Client: The target is a glycosyltransferase family 2 protein from Bacteroides: MMNDTLSPLVSIIICVYNGEKYLERCLQSAMSQSYKNIEIIVVNDGSMDNTPVIIENYVKLDCRIIVINKQNGGISEARRIGVNRARGKYIQYLDCDDVLMSNAIGCLVNRAEETQADVVVAPFFFCEDGGRKESDCMEFEQMSGIEYLKCILCSRAYWAMWTKFHLRSLYDEGIERLGISFGEDVALSTQILVRSGKVVSINTPILDYYVYSSSVSHDLGESIS

The starting minibinder is: MKKFTKKEAEEQLDKLMDLIDEKSGGKDTEEIKKLKKVLEEQKEKILSKYDDDELIDQERDFFFVYYVLQAVAPSEYFDLLRNFMKDVLFN

Computed backbone of the complex, before any changes:
């Protein structure tokens, strides 16, 4: 089938803990993607609020949603479980309080397939107090994962994993888990990027990143400014 | 960029240890003792991967050292670690 490679499966991984305020719009954004060949893996990290009820309702609406319930153990473990379940050619992380643009996955897949890249990086919007500002992102044709890591060290790019659409096969060597709240994106980004021969960019913002007064919404790892 | 031999990598990691000592002023907390211990363990790990005359996989190995040390270092050491990485990767 000539076209099967032109419509690869994408795994969107949403890890959630006590997400009742924002999970619904997050799920709706994943479900409403113009690119249809997706699975939506929701890892519920032991939520104690209304999150499980929200997830149950949405599972009934979309058969592409896959739920994994676990005891609270933190984002590193939740991501490991989500990736272990994933079957897509590509991984996209999505934080439970953020919203994907409707064309996000399609743009990312098109660029990845056109270039045969291991990683596609994309801009996003900072959303706060009714305002919206596009992230400062480099435009480039390609570079190695090591070169991209050097850009992050120089504050020209972001540590956050949801900025990086990437091949699931990059996990085949395994991921060392450090079990810390700060630096999880540093450890994961480093391990994925050192294995990446080809990183490319797009100029289309892929998601709204909401800035709240909570510490969770400020976990970008690094800013350019 | 000049790639490091095994011995040159050892010298750079020993330089990092000296920088940590200088910053602590000889007043090692339990956190700093752990940081130094982890650095020695990572140094030994790198040195065991290679024959004496072999060039190391400098970028991969030093990024692994970096993220492991970040996991245990007190936050006031983060700039020191980042600057060290810049020195070894941008020379």
């Amino acid at each position: 089938m000539m076209n099967d490679t032109l419509s690869p499966l994408v795994s969107i991984i949403i890890c959630v803990y006590n997400g009742e305020k924002y999970l619904e719009r997050c799920l709706q954004s994943a479900m409403s993607q113009s690119y249809k060949n997706i699975e939506i893996i929701v890892v519920n990290d032991g939520s104690m609020d209304n999150t499980p009820v929200i997830i149950e309702n949405y599972v009934k609406l979309d058969c592409r949603i896959i739920v994994i319930n676990k005891q609270n153990g933190g984002i590193s473990e939740a991501r490991r479980i989500g990736v272990n379940r994933a079957r897509g050619k590509y991984i996209q992380y999505l934080d439970c309080d953020d919203v994907l643009m409707s064309n996000a996955i399609g743009c990312l897949v098109n660029r990845a397939e056109e270039t045969q890249a291991d990683v596609v990086v994309a801009p996003f919007f900072f959303c706060e107090d009714g305002g919206r500002k596009e992230s400062d992102c480099m435009e480039f044709e390609q570079m190695s994962g090591i070169e991209y890591l050097k850009c992050i060290l120089c504050s020209r790019a972001y540590w956050a994993m949801w900025t990086k659409f990437h091949l699931r096969s990059l996990y085949d060597e395994g991921i060392e888990r450090l079990g810390i709240s700060f630096g999880e994106d540093v450890a994961l980004s480093t391990q994925i990027l050192v294995r990446s021969g080809k990183v490319v960019s797009i100029n289309t913002p892929i998601l709204d990143y909401y800035v709240y007064s909570s510490s969770v919404s400020h976990d970008l790892g690094e800013s350019i400014s | 960029m000049k790639k490091f031999t095994k011995k040159e990598a050892e010298e750079q990691l020993d330089k990092l240890m000296d920088l940590i000592d200088e910053k602590s002023g000889g007043k090692d907390t339990e956190e700093i003792k752990k940081l130094k211990k982890v650095l020695e363990e990572q140094k030994e790990k790198i040195l065991s991967k290679y024959d004496d005359d072999e060039l190391i996989d400098q970028e991969r190995d030093f990024f692994f050292v970096y993220y492991v040390l970040q996991a245990v270092a007190p936050s006031e050491y983060f700039d020191l670690l980042r600057n060290f990485m810049k020195d070894v990767l941008f020379n």

Consultant: All structures and binding effects discussed here come from computer prediction, not from laboratory measurement.

Client: What does E to M at position 59 do? This helix 3 glutamate touches target I146 and forms a salt bridge with target K150.

Consultant: The predicted effect is strongly negative, and the mutant has no reliable placement on the target. Methionine is uncharged, so losing the salt bridge is a likely cause.

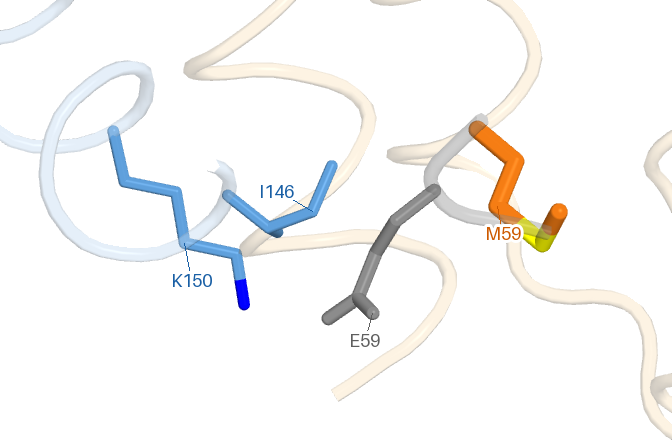
E to M at position 59, overlaid on the earlier pose near target I146 and K150, with the old side chain gray, the new one orange and target residues blue. Here and below, any dashes link polar atoms that lie close in one sampled model; some don't hold up in repeat predictions, and the text doesn't count them.

Client: How about M to G at position 85 with F to L at position 90? In helix 4, M85 grazes target L153, while F90 rests on target K150 and C154.

Consultant: The modelled interaction gets much weaker, with no dependable pose. Both edits remove hydrophobic surface, and glycine can loosen a helix, but their effects cannot be separated.

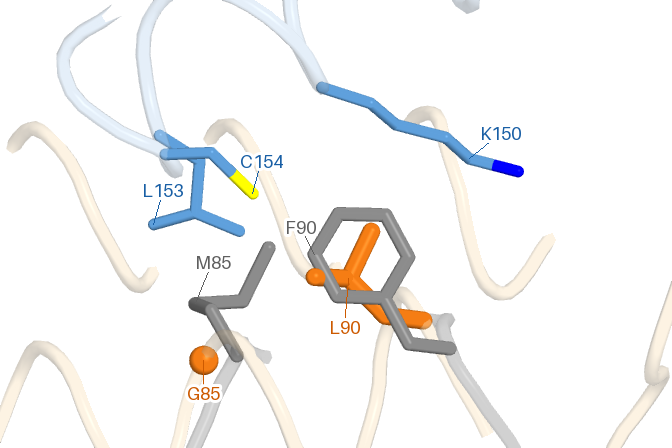
The edits at positions 85 and 90, with target K150, L153 and C154.

Client: And F to Y at position 63? This helix 3 ring sits against target I146, L149, L153 and T190.

Consultant: It is computed to be highly unfavorable, leaving the binding mode uncertain. The added hydroxyl probably lacks room or a hydrogen-bond partner in this largely nonpolar patch.

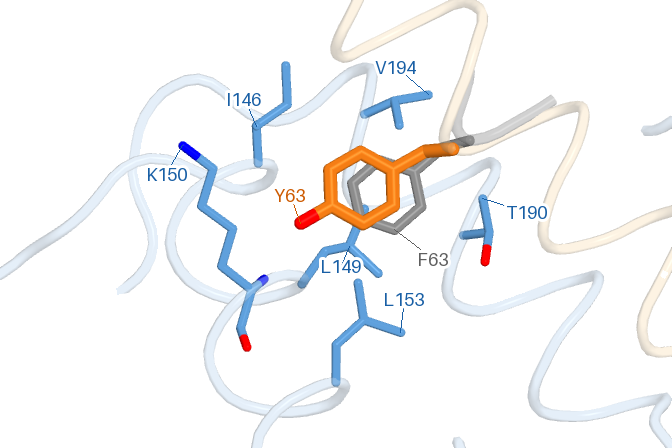
F to Y at position 63, with target I146, L149, L153 and T190.

Client: What about A to K at position 71, where the helix 3 alanine brushes target L178 and I180?

Consultant: This mutant is expected to be a far weaker binder and finds no convincing pose. A long, charged side chain may fit poorly beside those hydrophobic residues.

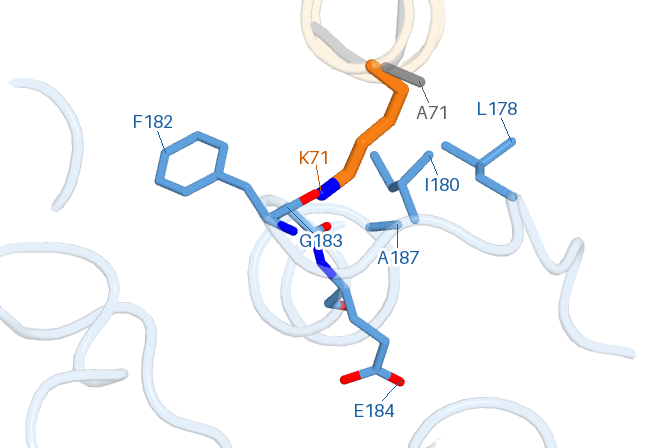
A to K at position 71, overlaid on the earlier pose near target L178 and I180.

Client: Take E to L at position 59, replacing the glutamate that meets target I146 and K150.

Consultant: The predicted effect is sharply negative, with no trustworthy pose. Like methionine, leucine could cover I146 but cannot pair with K150, which suggests that the charge matters. The starting design remains the running best.

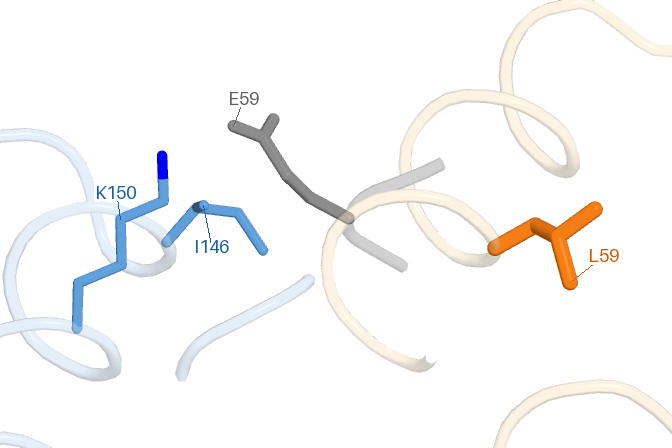
E to L at position 59, overlaid on the earlier pose near target I146 and K150.

Client: What happens with Y to G at position 67? This helix 3 tyrosine lies against target L178, V186, A187, T190 and Q191.

Consultant: The modelled interaction gets stronger, making this the running best. Glycine only skims target V186, A187 and T190. Binder F63 loses target T190, but binder F64 and Q70 now reach target Q191 and V186, respectively. Despite its contacts, the tyrosine may have been propping the helix away from the surface.

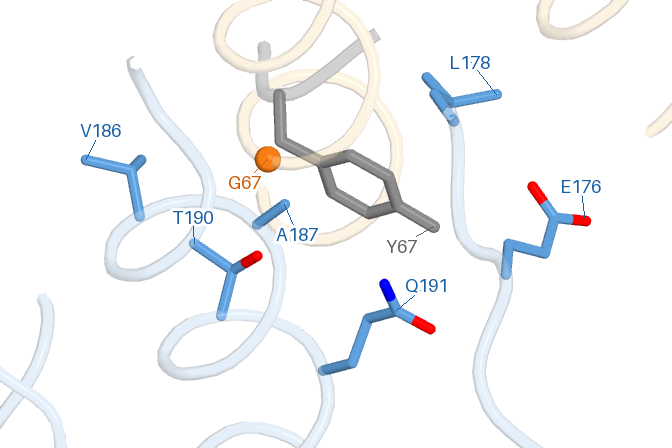
Y to G at position 67, with target L178, V186, A187, T190 and Q191.

Client: From there, what of F to I at position 64, whose helix 3 ring touches target E176 and Q191?

Consultant: That is computed to be favorable and joins G67 in the running best. Isoleucine keeps Q191 and trades E176 for target V194. A compact, branched hydrophobe plausibly fits better beside valine.

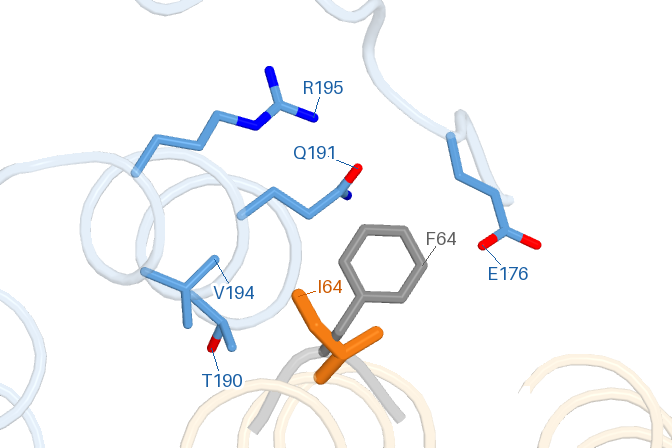
F to I at position 64, with target E176, Q191 and V194.

Client: Consider Y to F at position 66, where the helix 3 tyrosine leans on target L153 and W159.

Consultant: The predicted effect is about neutral, so Y66 stays. Phenylalanine keeps the same partners, suggesting that the ring does the work and the hydroxyl adds little.

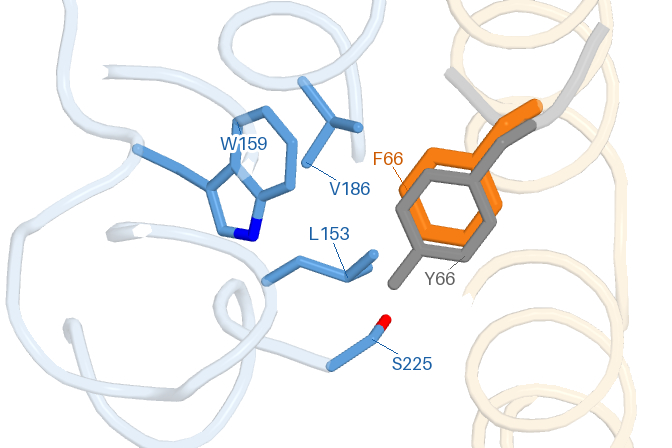
Y to F at position 66, with target L153 and W159.

Client: And Q to R at position 42? That helix 2 glutamine is in slight contact with target E176.

Consultant: The modelled interaction hardly changes, and the edit is not kept. Arginine does form a salt bridge with E176, but such pairs can yield little when they must compete with water.

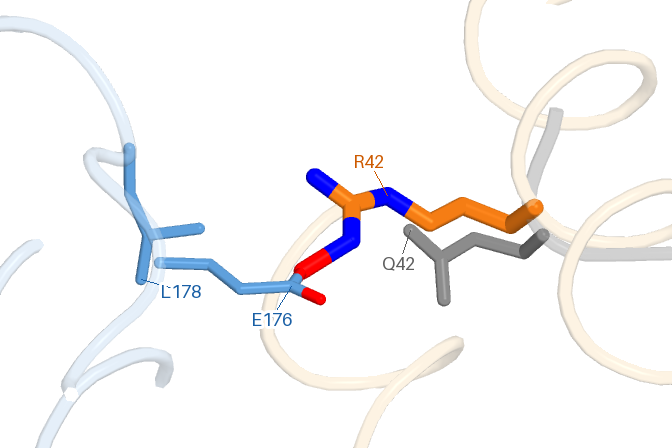
Q to R at position 42, with target E176 and L178.

Client: How does G to Y at position 67 fare, given that glycine skims target V186, A187 and T190?

Consultant: The mutant is expected to be a much weaker binder. Tyrosine presses against V186 and T190, and binder K86 gains target C154. However, binder I64 loses target V194 and binder Q70 loses target V186. This supports the idea that bulk here displaces neighboring side chains, so glycine stays.

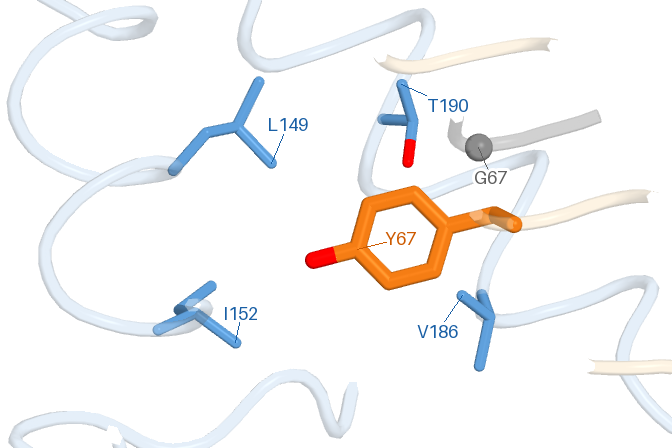
G to Y at position 67, with target L149, V186 and T190.

Client: What about T to D at position 29 with A to K at position 71? Loop residue T29 has no lasting target contact, and A71 grazes target L178, F182, G183 and A187.

Consultant: The pair is computed to be unfavorable and is dropped. D29 makes no steady contact either. K71 meets target I180 and A187 and forms a salt bridge with target E184, while binder K86 moves from target L153 to C154. Lysine is the likelier culprit given its earlier result, though the aspartate may contribute.

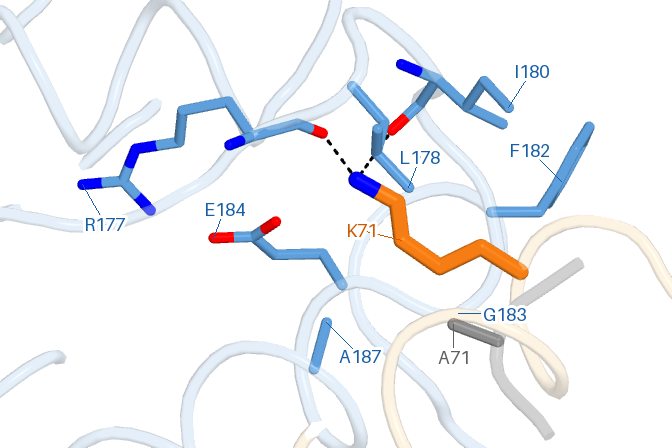
A to K at position 71, with target I180, E184 and A187.

Client: Take Y to W at position 66 with G to S at position 67. Y66 rests on target L153 and W159, and G67 lies near target V186, A187 and T190.

Consultant: The predicted effect is negative, so neither is carried forward. Tryptophan keeps the tyrosine's partners, and serine sits against T190. Either enlargement could crowd the interface, but the contacts don't show which.

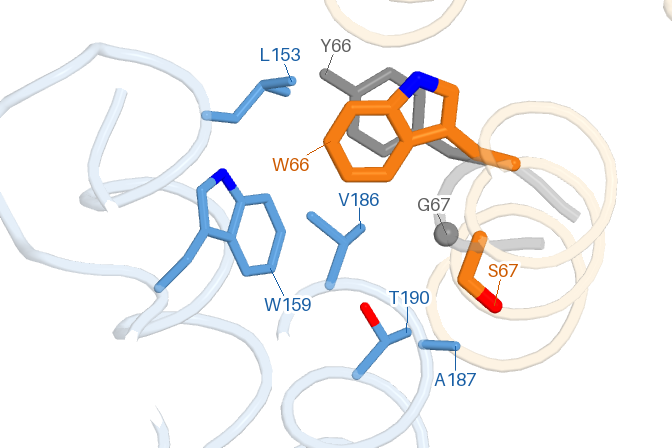
The edits at positions 66 and 67, with target L153, W159 and T190.

Client: And I to T at position 64 with F to Y at position 90? In the running best, I64 touches target Q191 and V194, and F90 touches target C154.

Consultant: The modelled interaction gets weaker, and the running best stands. T64 only brushes V194, Y90 only brushes target K150, and binder R60 loses its hydrogen bond to the V194 backbone. Both edits add polarity to hydrophobic contacts, so either may be responsible.

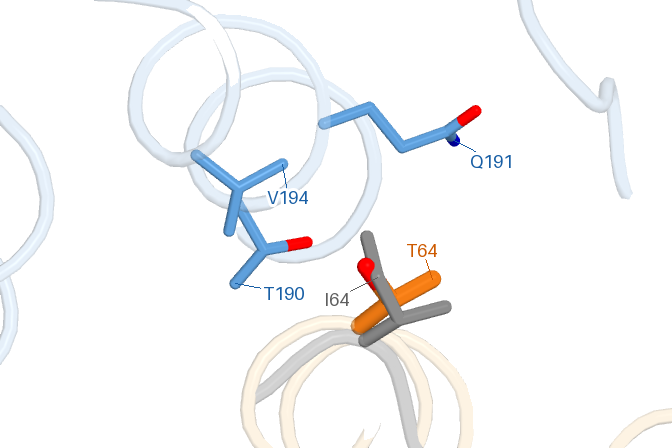
I to T at position 64, with target Q191 and V194.

Client: What of Q to E at position 42 with Q to M at position 70? Q42 grazes target E176, and Q70, in helix 3, lies on target V186.

Consultant: This mutant is expected to be a stronger binder and becomes the running best. E42 forms a salt bridge with target R177, although it sits near the like-charged E176. M70 covers target F182 as well as V186, and binder V68 gains E176. Methionine's flexible, nonpolar chain plausibly suits that hydrophobic patch, but neither edit can be credited alone.

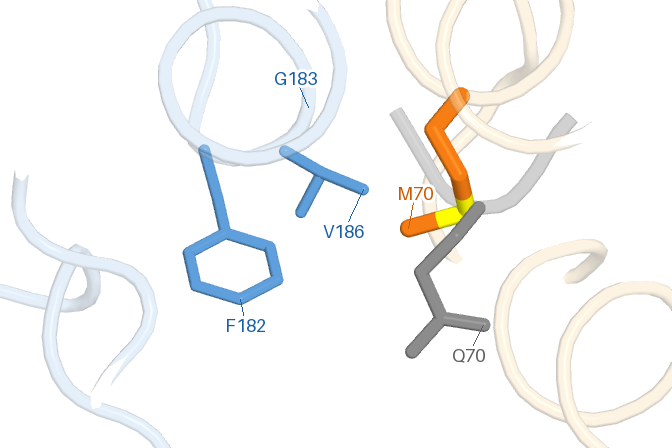
Q to M at position 70, with target F182 and V186.

Client: Consider F to I at position 63 with F to W at position 90. F63 now spans target I146, L149, K150 and L153, while F90 meets target K150 and C154.

Consultant: The predicted effect is strongly negative, so both phenylalanines stay. I63 retains only I146 and L149, W90 adds L153, and the pose shifts. New contacts appear, including a hydrogen bond from binder K34 to the target L178 backbone, but binder E59 loses I146 and binder R60 loses its salt bridge with target E173. Shrinking one anchor while enlarging another may unseat the binder.

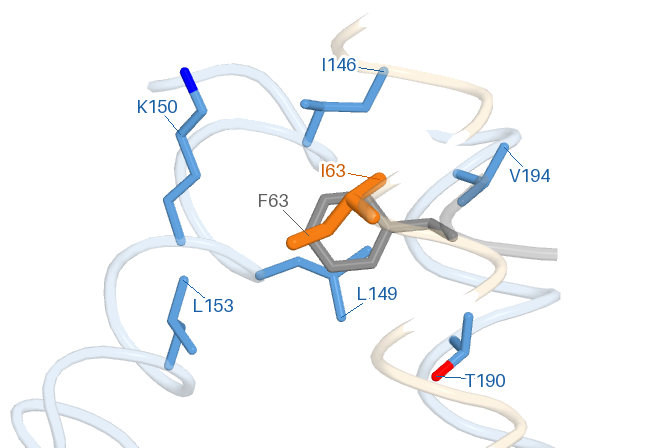
F to I at position 63, with target I146, L149, K150 and L153.

Client: How about R to K at position 60? This helix 3 arginine pairs with target E173, touches target V194 and hydrogen-bonds to its backbone, and sits near the like-charged target R195.

Consultant: It is computed to be roughly neutral, so R60 stays. Lysine keeps only the packing against V194, while binder I64 picks up target Q191. The lost polar bonds may be offset by less repulsion from R195.

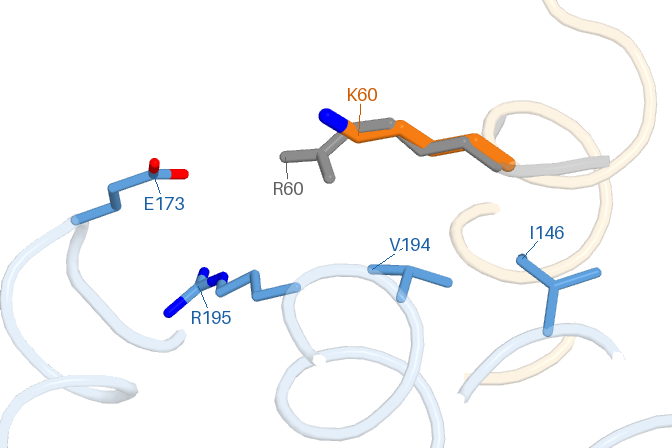
R to K at position 60, with target E173, V194 and R195.

Client: And V to I at position 68, where the helix 3 valine contacts target E176 and R177?

Consultant: The modelled interaction stays about the same, and valine is retained. Isoleucine exchanges R177 for target L178, while binder M70 loses target F182. The gains and losses probably cancel.

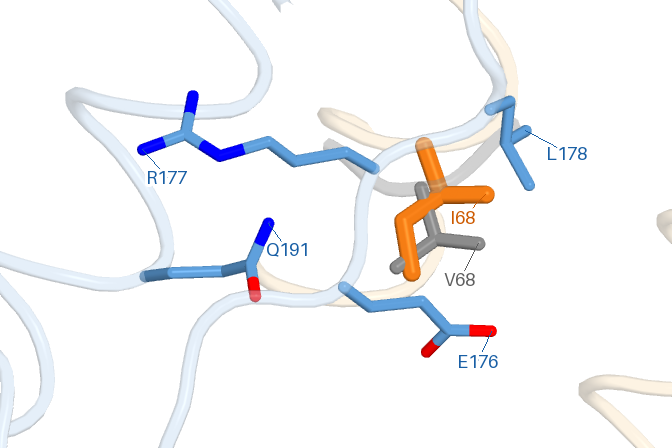
V to I at position 68, with target E176, R177 and L178.

Client: What does E to Y at position 41 do? This helix 2 glutamate forms a salt bridge with target R177.

Consultant: The predicted effect is negligible, and E41 stays. Tyrosine just reaches target E176, binder V72 gains target L178, and binder M70 loses target F182. The salt bridge seems dispensable, perhaps because binder E42 can also pair with R177.

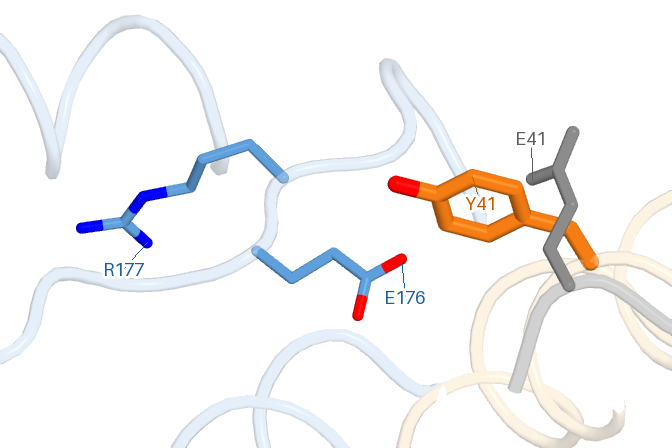
E to Y at position 41, with target E176 and R177.

Client: Which design is best overall?

Consultant: The one carrying E42, I64, G67 and M70. It is expected to be a much stronger binder than the start, and its interface is predicted with confidence. Its sequence is: MKKFTKKEAEEQLDKLMDLIDEKSGGKDTEEIKKLKKVLEEEKEKILSKYDDDELIDQERDFFIVYGVLMAVAPSEYFDLLRNFMKDVLFN

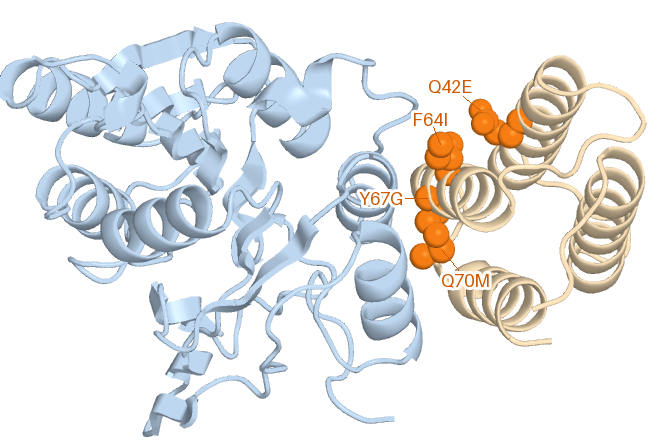
The final complex, with the target pale blue, the binder pale orange and side chains that differ from the start as orange spheres.

Client: What does this target want from a binder?

Consultant: The predictions favor a closely seated helix 3, with an acidic residue at position 59 for target K150 and phenylalanine at 63 against target I146, L149 and L153. They favor isoleucine at 64 beside target V194, tyrosine or phenylalanine at 66 against target L153 and W159, and glycine at 67.

Less certainly, because the evidence comes from paired edits, they favor methionine at 70 over target F182 and V186, glutamate at 42 near target R177, and keeping binder M85 and F90 against the target's K150 to C154 stretch. Binder positions 41, 60 and 68 tolerate the replacements tried.

The predictions argue against a hydrophobic residue at 59, a hydroxyl on the ring at 63, bulk at 67 and lysine at 71. An extra salt bridge or a larger side chain appears to matter less than letting the helix lie close to the target.